# Tuning a nanobody against a DUF177 domain-containing protein

The starting design is a nanobody that lays its CDR3 loop along a strand of the target, a DUF177 domain-containing protein from Bacteroidales, shown here as what may be a single domain. Every structure and binding outcome below is computed, and none is measured.

Target sequence: MPKGRSLLELSFGREFFDSFGNSEVLDADLKAVLHVDNHSLTVDVACEISGSVTVECDRCLEDLEIPVETSFEESYAPQTDELDLSQDIYDYILVSLPMQRVHPDGGCNGETIKYLSK

Starting nanobody: QVQLVESGGGLVQPGGSLRLSCAASGFTIGENLMTWVRQAPGKGPEWIADIYGDGTIYRDDSTKGRFTISRDNAKNTLYLQMTSLKPEDTALYYCTAEIDTDDPYGITITYRGPGTQVTVSS

The predicted pose of the binder on its target:
């Protein structure tokens, strides 16, 4: 059985999150580097995800850019010749985001003043 | 499935020439963006040249007088002709393919081959 190693790079943005019905991510600029090792019965995947997402700051309601740096390694036993990793990539990105999404202390000063003056 | 396999690298003396090949399978190179990239140890990837589906070619200025990208659509193979090689051309050379898919997630996929080593040394 031929098997192989593949290296591919995925680039994706806001549309990726829209496809999952996620309205909290306002913008995104992300890359995933995949090292795929197909052993016929199993597929080993090492994925490194980097870039950023933009959400609404919970404190000042202005845009907040959150850096994303996460990775995973998984082994799959797909039922077909195709393997769709989109759900796993989405889940790992969301888990990597902070629970509280606010600018660092002092980072909301201008935006907070603007918000309060309205 | 999509595969890219480079060949034609090796050890060559300064001033020499090499022709690299990138054999593609699982897609048609004449319909997709094909790229040559090199990466020396400890350095980031360095773009060399693109050839688009319509045949339009863009080349990096630093090598365009010495390196020529071309393709043979009948053989589904991409080429890089290198001449007047210098020690600073020593690197792993690989091809990439940016393949247009009907992707519901808005994902752009770039496949890359394992590369072929070019070493320019006395």
């Amino acid at each position: 059985m031929p098997k192989g190693r593949s290296l591919l790079e995925l680039s994706f943005g806001r549309e990726f999150f829209d496809s999952f019905g996620n309205s909290e991510v306002l913008d995104a600029d992300l890359k995933a580097v995949l090292h795929v090792d197909n052993h016929s019965l199993t597929v080993d995947v090492a994925c490194e995800i980097s870039g950023s997402v933009t959400v609404e700051c919970d404190r000042c309601l202005e845009d907040l850019e959150i850096p994303v740096e996460t990775s995973f390694e998984e082994s799959y036993a797909p039922q077909t010749d195709e393997l769709d990793l989109s759900q796993d990539i989405y889940d790992y990105i969301l888990v990597s985001l902070p629970m509280q999404r606010v600018h660092p202390d002092g980072g909301c000063n201008g935006e907070t003043i603007k918000y309060l003056s309205k | 499935q999509v595969q890219l396999v480079e060949s034609g690298g090796g050890l060559v003396q300064p001033g020499g020439s090499l022709r690299l090949s990138c054999a593609a399978s699982g897609f048609t190179i004449g319909e997709n963006l094909m790229t040559w990239v090199r990466q020396a140890p400890g350095k980031g990837p360095e773009w060399i040249a693109d050839i688009y589906g319509d045949g339009t070619i863009y080349r990096d200025d630093s090598t365009k007088g010495r390196f020529t990208i071309s393709r043979d659509n009948a053989k589904n193979t991409l080429y890089l002709q290198m001449t007047s090689l210098k020690p600073e051309d020593t690197a792993l050379y690989y091809c990439t393919a940016e393949i247009d898919t009907d992707d519901p997630y808005g994902i752009t996929i770039t496949y890359r081959g394992p590369g072929t080593q070019v070493t320019v040394s006395s």

Numbering runs sequentially along each chain, without an antibody scheme. Binder residues Thr108, Thr110 and framework Arg112 form backbone hydrogen bonds with target Ser11, Glu9 and Leu7, respectively, as neighboring strands do in a sheet. Binder Ile107 rests against target Leu10 and Phe16, Ile109 against Leu10, and Tyr111 against Leu8. Binder Tyr105 sits on a helical patch of target Phe16, Ser19, Phe20 and Ser86, with a backbone hydrogen bond to Phe16.

Each design is made from, and compared with, the best so far, called the reference.

## The helical patch and the neighboring strand

Tyr105Leu gives a predicted loss. The binder can no longer be placed reliably, so the leucine's contacts are unknown. A branched aliphatic side chain may suit the target's phenylalanines less well than a flat ring does. The starting design remains the reference.

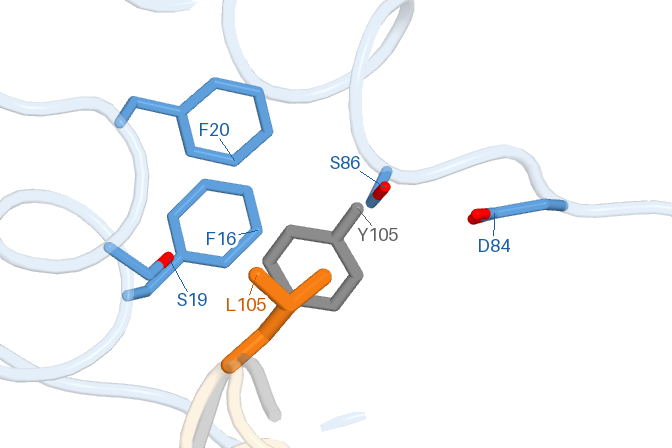
Tyr105Leu beside target Phe16, Ser19, Phe20 and Ser86, with the old side chain gray, the new one orange and target residues blue. Only one of the repeated predictions is pictured each time, with dashes for its possible hydrogen bonds; a bond that most other predictions lack is treated as absent in the text.

Ile109Trp + Thr110Tyr is predicted to be strongly deleterious. Large rings replace the compact side chains opposite target Leu10 and Glu9, and no dependable binding geometry emerges. The design cannot assign the loss to either edit, and it is set aside.

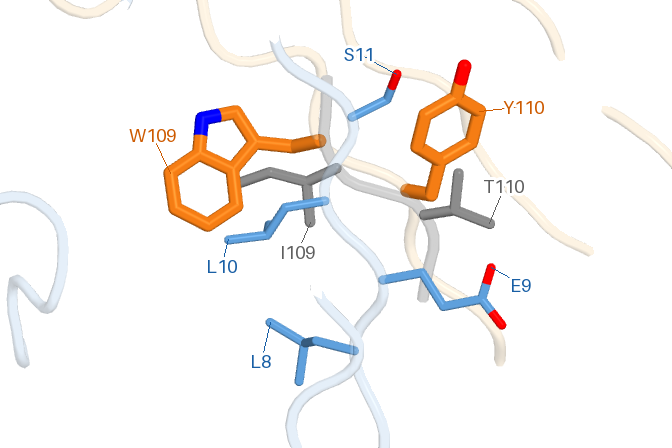
Ile109Trp and Thr110Tyr opposite target Leu8, Glu9, Leu10 and Ser11.

With Asn32His + Tyr105His + Ile109Trp, predicted affinity rises. Binder His105 keeps the tyrosine's contacts and adds a hydrogen bond to target Ser19, a plausible role for a polar ring among phenylalanines and serines. The broad ring of Trp109 reaches target Leu8 as well as Leu10. Binder position 32, in CDR1, makes no persistent contact before or after. No edit can be credited alone, and all three enter the new reference.

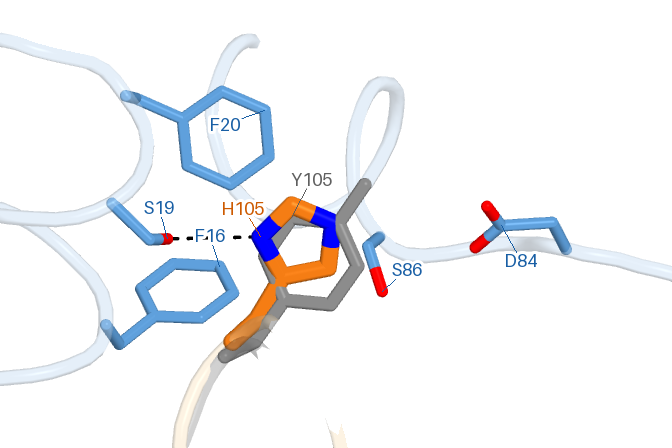
Tyr105His among target Phe16, Ser19, Phe20 and Ser86.

His105Ile + Thr110Leu produces a large predicted loss and is dropped. Isoleucine has neither histidine's ring nor a polar side chain to offer target Ser19, while leucine replaces the threonine lying against target Glu9. The modelled complex is too uncertain to separate their effects.

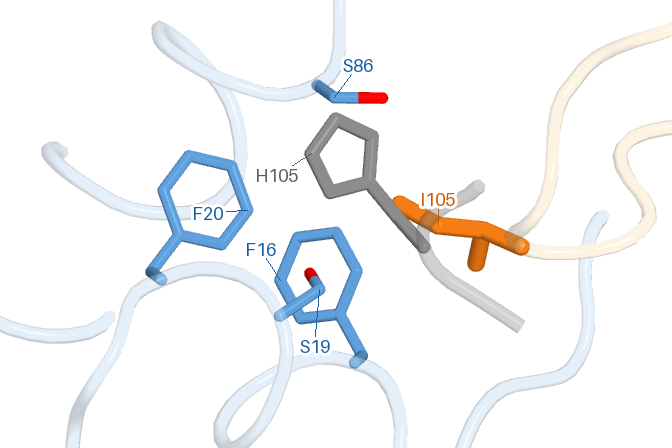
His105Ile beside target Phe16, Ser19, Phe20 and Ser86.

## Along the target strand, from Leu8 to Phe12

Trp109Tyr is predicted to be neutral. Tyrosine covers target Leu8 and Leu10 just as tryptophan does, suggesting that either aromatic side chain can span this hydrophobic pair. The reference keeps Trp109.

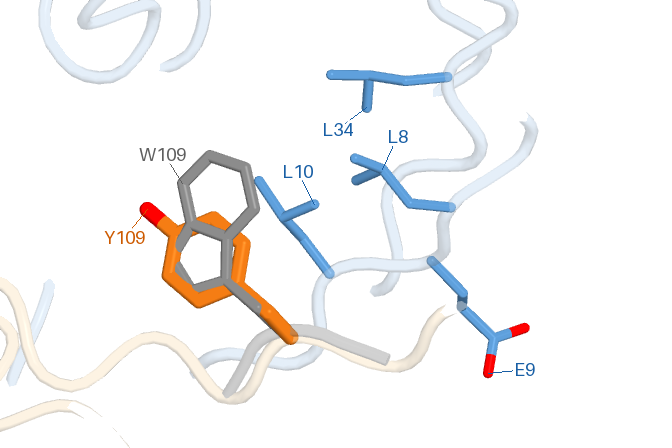
Trp109Tyr with target Leu8, Glu9, Leu10 and Leu34.

Thr108Phe is predicted to be highly damaging, so threonine stays. Its hydrogen bond with target Ser11 uses backbone atoms that phenylalanine also has, yet the binder loses its well-defined placement. Threonine favors extended strands, so its side chain may help hold the backbone in shape for pairing.

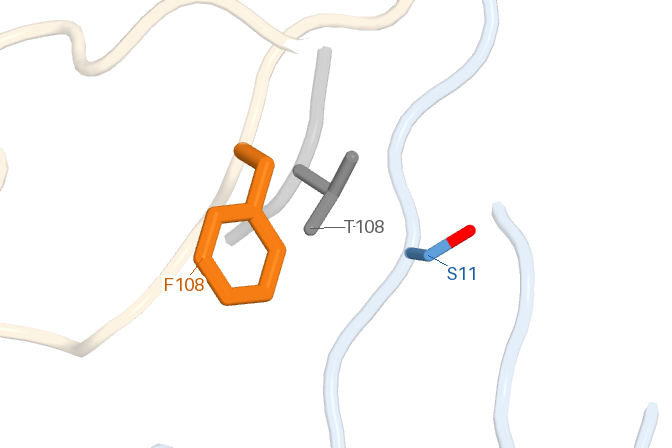
Thr108Phe opposite target Ser11.

With Ile107Leu, predicted affinity falls sharply. In the reference, Ile107 nestles among target Leu10, Phe12 and Phe16, whereas the leucine design has no trustworthy bound arrangement. These isomers are similarly hydrophobic, so the position of the branch probably matters, either for fit or for backbone shape. Isoleucine is retained.

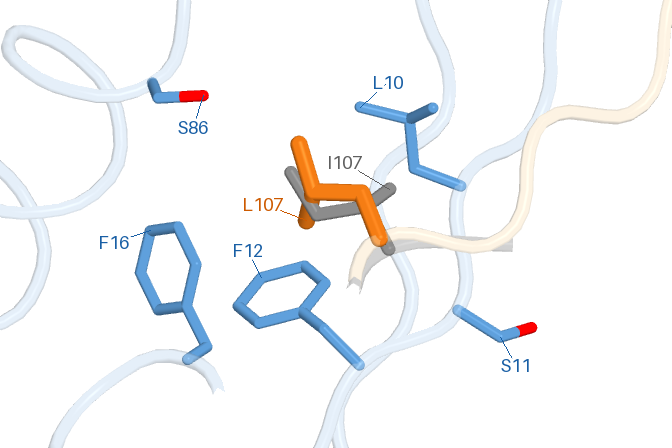
Ile107Leu among target Leu10, Phe12 and Phe16.

Ile107Leu + Tyr111Phe is far inferior by the score and is discarded. The added edit removes the hydroxyl from the ring lying against target Leu8, and the binder's position is again uncertain. Since Ile107Leu alone causes a large predicted loss, this says little about Phe111.

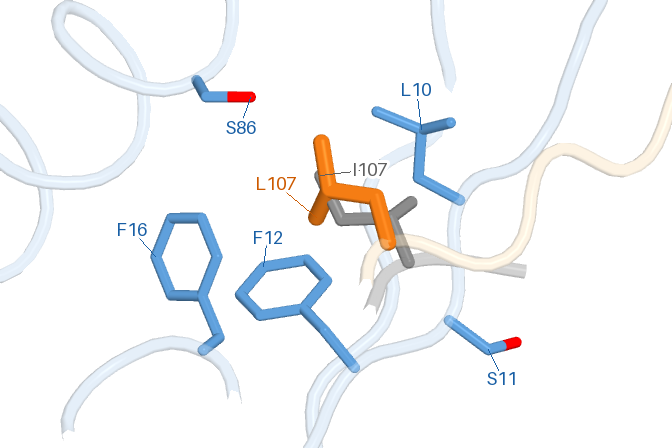
Ile107Leu, from the paired edit, near target Leu10, Phe12 and Phe16.

Thr110Leu + Tyr111Asn yields a predicted gain. Leu110 preserves both the backbone hydrogen bond and the packing with target Glu9. Asn111 gives up the tyrosine's packing against target Leu8 and only grazes Leu7 and Leu8, while binder Gln1 gains a hydrogen bond to the backbone of target Arg5. The local contacts do not explain the gain, though the binder may settle a little differently. Both edits are carried forward.

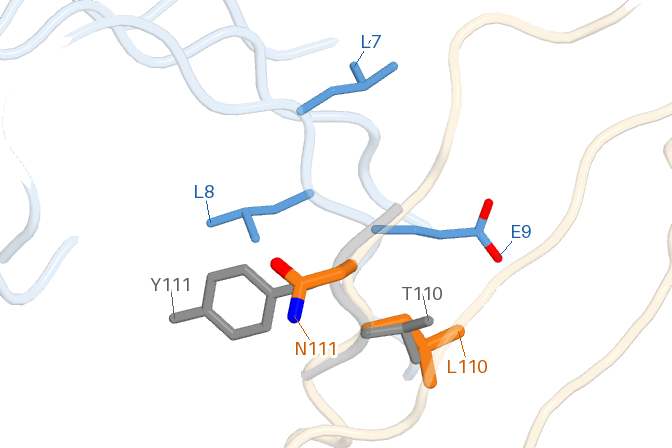
Thr110Leu and Tyr111Asn along target Leu7, Leu8 and Glu9.

Thr108Leu brings a large predicted loss, leaving the reference unchanged. With no reliable complex, the pairing with target Ser11 cannot be confirmed. Like phenylalanine, leucine lacks threonine's hydroxyl and its branch at the beta carbon, next to the backbone, which fits the idea that this site depends on strand shape.

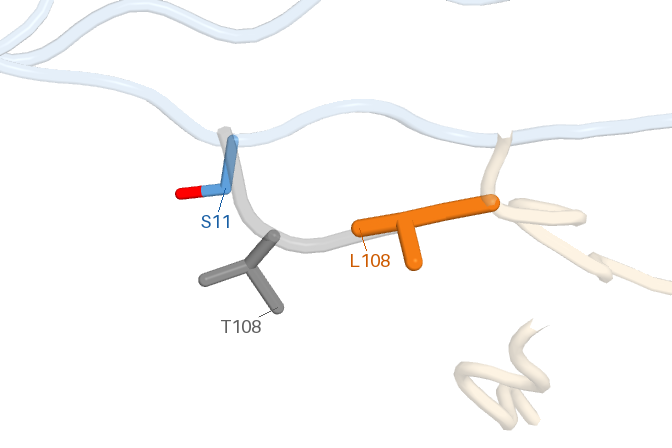
Thr108Leu near target Ser11, with the variant laid onto the reference's pose.

Ile107Leu + Trp109Lys is predicted to be severely deleterious, and neither edit is kept. The binder finds no convincing position on the target. Lysine puts a charge where tryptophan covers target Leu8 and Leu10, which is probably unfavorable, but the leucine at 107 could account for the loss by itself.

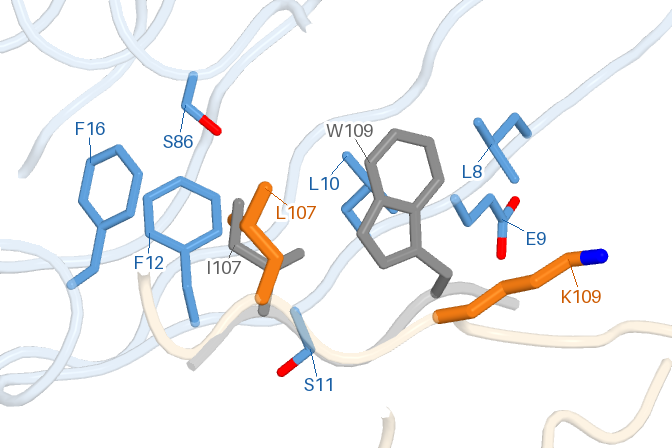
Ile107Leu and Trp109Lys with target Leu8, Leu10, Phe12 and Phe16.

## Around target Glu9 and Ser11

Leu110Tyr is predicted to be strongly beneficial and becomes the reference. Tyr110 keeps the backbone hydrogen bond and packing with target Glu9. Elsewhere, binder Pro45 now meets target Lys31, and Trp109 extends to target Leu34. A ring lying along the glutamate's methylene groups may seat the nanobody more closely.

This design contains Trp109 and Tyr110, the pair that gives a large predicted loss in the starting sequence. The two backgrounds differ at binder positions 32, 105 and 111, so the value of an edit can depend heavily on the residues around it.

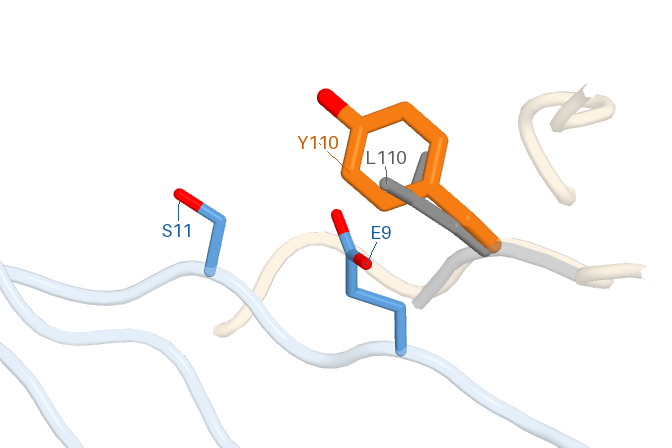
Leu110Tyr beside target Glu9 and Ser11.

For Pro104His + Thr108Tyr, predicted affinity falls steeply, and the reference stands. Pro104 only brushes target Ser19, although its ring may stiffen the loop, and Thr108 pairs with target Ser11. The new contacts cannot be read with confidence. The result echoes the earlier replacements of Thr108, but the proline edit may contribute too.

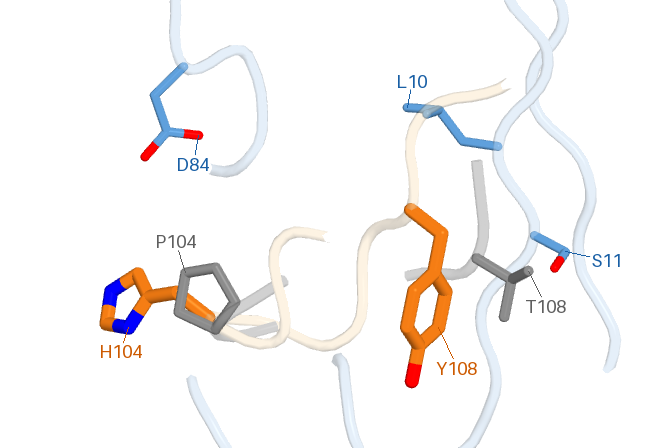
Pro104His and Thr108Tyr with target Leu10, Ser11 and Asp84.

Gly106Ala + Thr108Ser + Tyr110Asn is much inferior by the score and is rejected. Alanine restricts the backbone where glycine skims target Ser11, Phe12 and Glu15. Serine keeps threonine's hydroxyl without its branch, and asparagine removes the ring against target Glu9. Any of these could matter, and the poorly defined complex does not distinguish them.

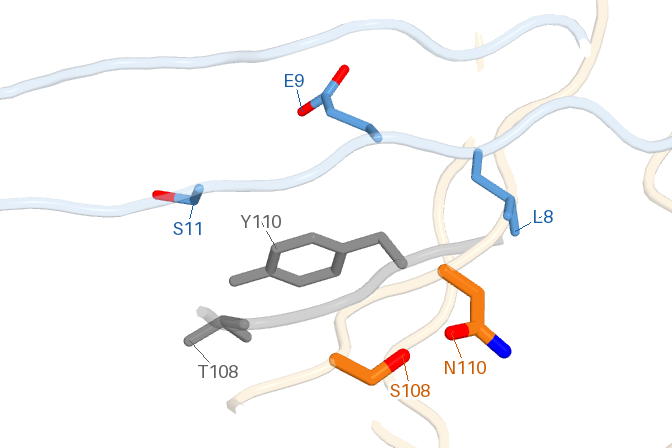
Thr108Ser and Tyr110Asn near target Leu8, Glu9 and Ser11, with the variant laid onto the reference's pose.

## The CDR3 rings and the framework contacts

His105Tyr + Tyr110Thr is predicted to be very damaging, so the reference holds. Restoring these starting residues removes the histidine that bonds to target Ser19 and the ring beside target Glu9, and leaves the binding mode unresolved. Both residues sit at the interface in the starting design, which again suggests that context matters.

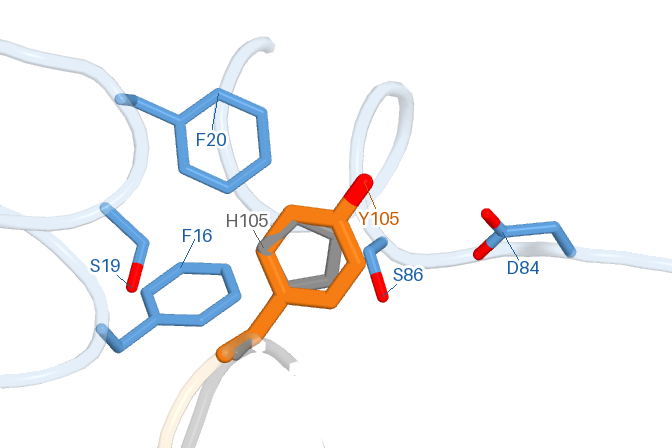
His105Tyr among target Phe16, Ser19, Phe20 and Ser86.

Trp109Val + Tyr110Thr gives a large predicted loss and is not adopted. Val109 still touches target Leu10 but no longer reaches Leu8 or Leu34. Thr110 keeps its backbone bond to target Glu9 without packing against it. In the framework, Pro45 leaves target Lys31 and Tyr94 loses a hydrogen bond to Glu9. Binder Asn111 gains packing against Leu8, apparently too little to make up for the smaller side chains.

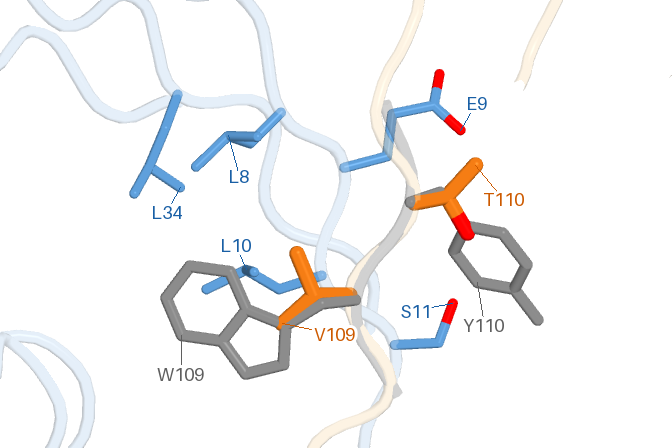
Trp109Val and Tyr110Thr with target Leu8, Glu9, Leu10 and Leu34.

Pro104Gln + Tyr110Lys is predicted to be strongly deleterious and is also set aside. Position 104 remains in only glancing contact with target Ser19. Lysine might seem a natural partner for target Glu9, yet it keeps just the backbone bond, with no packing or salt bridge. Binder Pro45 parts from target Lys31, Tyr94 loses its bond to Glu9, and Ile107 parts from Phe12. The missing tyrosine ring is a plausible cause, although its effect is not isolated from that of the proline edit.

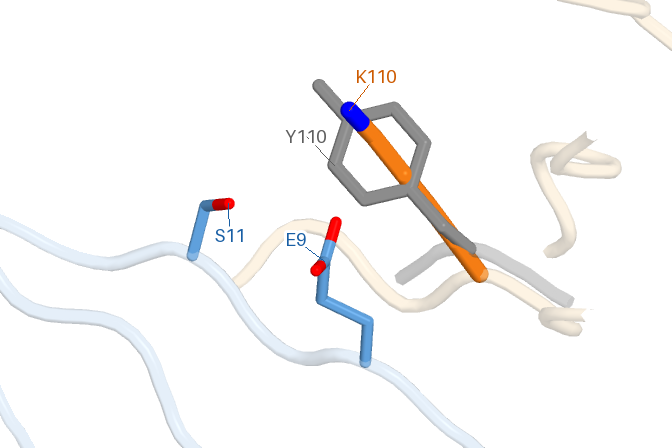
Tyr110Lys beside target Glu9 and Ser11.

## The whole interface

The best design carries Asn32His + Tyr105His + Ile109Trp + Thr110Tyr + Tyr111Asn. It shows a large predicted gain over the start, and its interface is modelled with confidence.

Final nanobody: QVQLVESGGGLVQPGGSLRLSCAASGFTIGEHLMTWVRQAPGKGPEWIADIYGDGTIYRDDSTKGRFTISRDNAKNTLYLQMTSLKPEDTALYYCTAEIDTDDPHGITWYNRGPGTQVTVSS

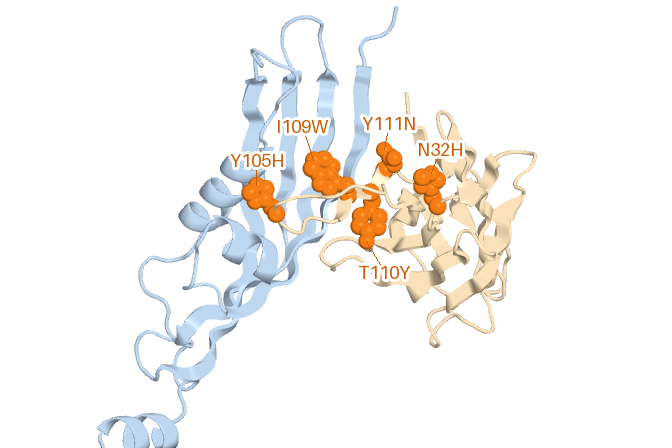
The final complex, with the target pale blue, the binder pale orange and side chains that differ from the start as orange spheres.

The predictions favor a binder whose backbone at positions 108, 110 and 112 pairs with target Ser11, Glu9 and Leu7. Along that stretch they favor isoleucine at 107 against target Leu10, Phe12 and Phe16, threonine at 108, and tryptophan or tyrosine at 109 across Leu8 and Leu10. In the final background, they prefer tyrosine at 110 against Glu9. Histidine at 105 offers the helical patch both a ring and a hydrogen bond, while position 111 need not be aromatic.

The framework extends this interface. Binder Tyr94 hydrogen-bonds to target Glu9, and Arg112 forms a salt bridge with it, despite lying near the positive charge of target Lys31. Binder Gln1, Pro45 and Pro114 meet target Arg5, Lys31 and Leu7, respectively.

The predictions disfavor leucine at 107, bulky replacements at 108, aliphatic residues at 105, and the tested combinations that remove Tyr110. They also favor keeping the successful edits together, since the aromatic pair at 109 and 110 is predicted to be damaging when added alone to the starting design.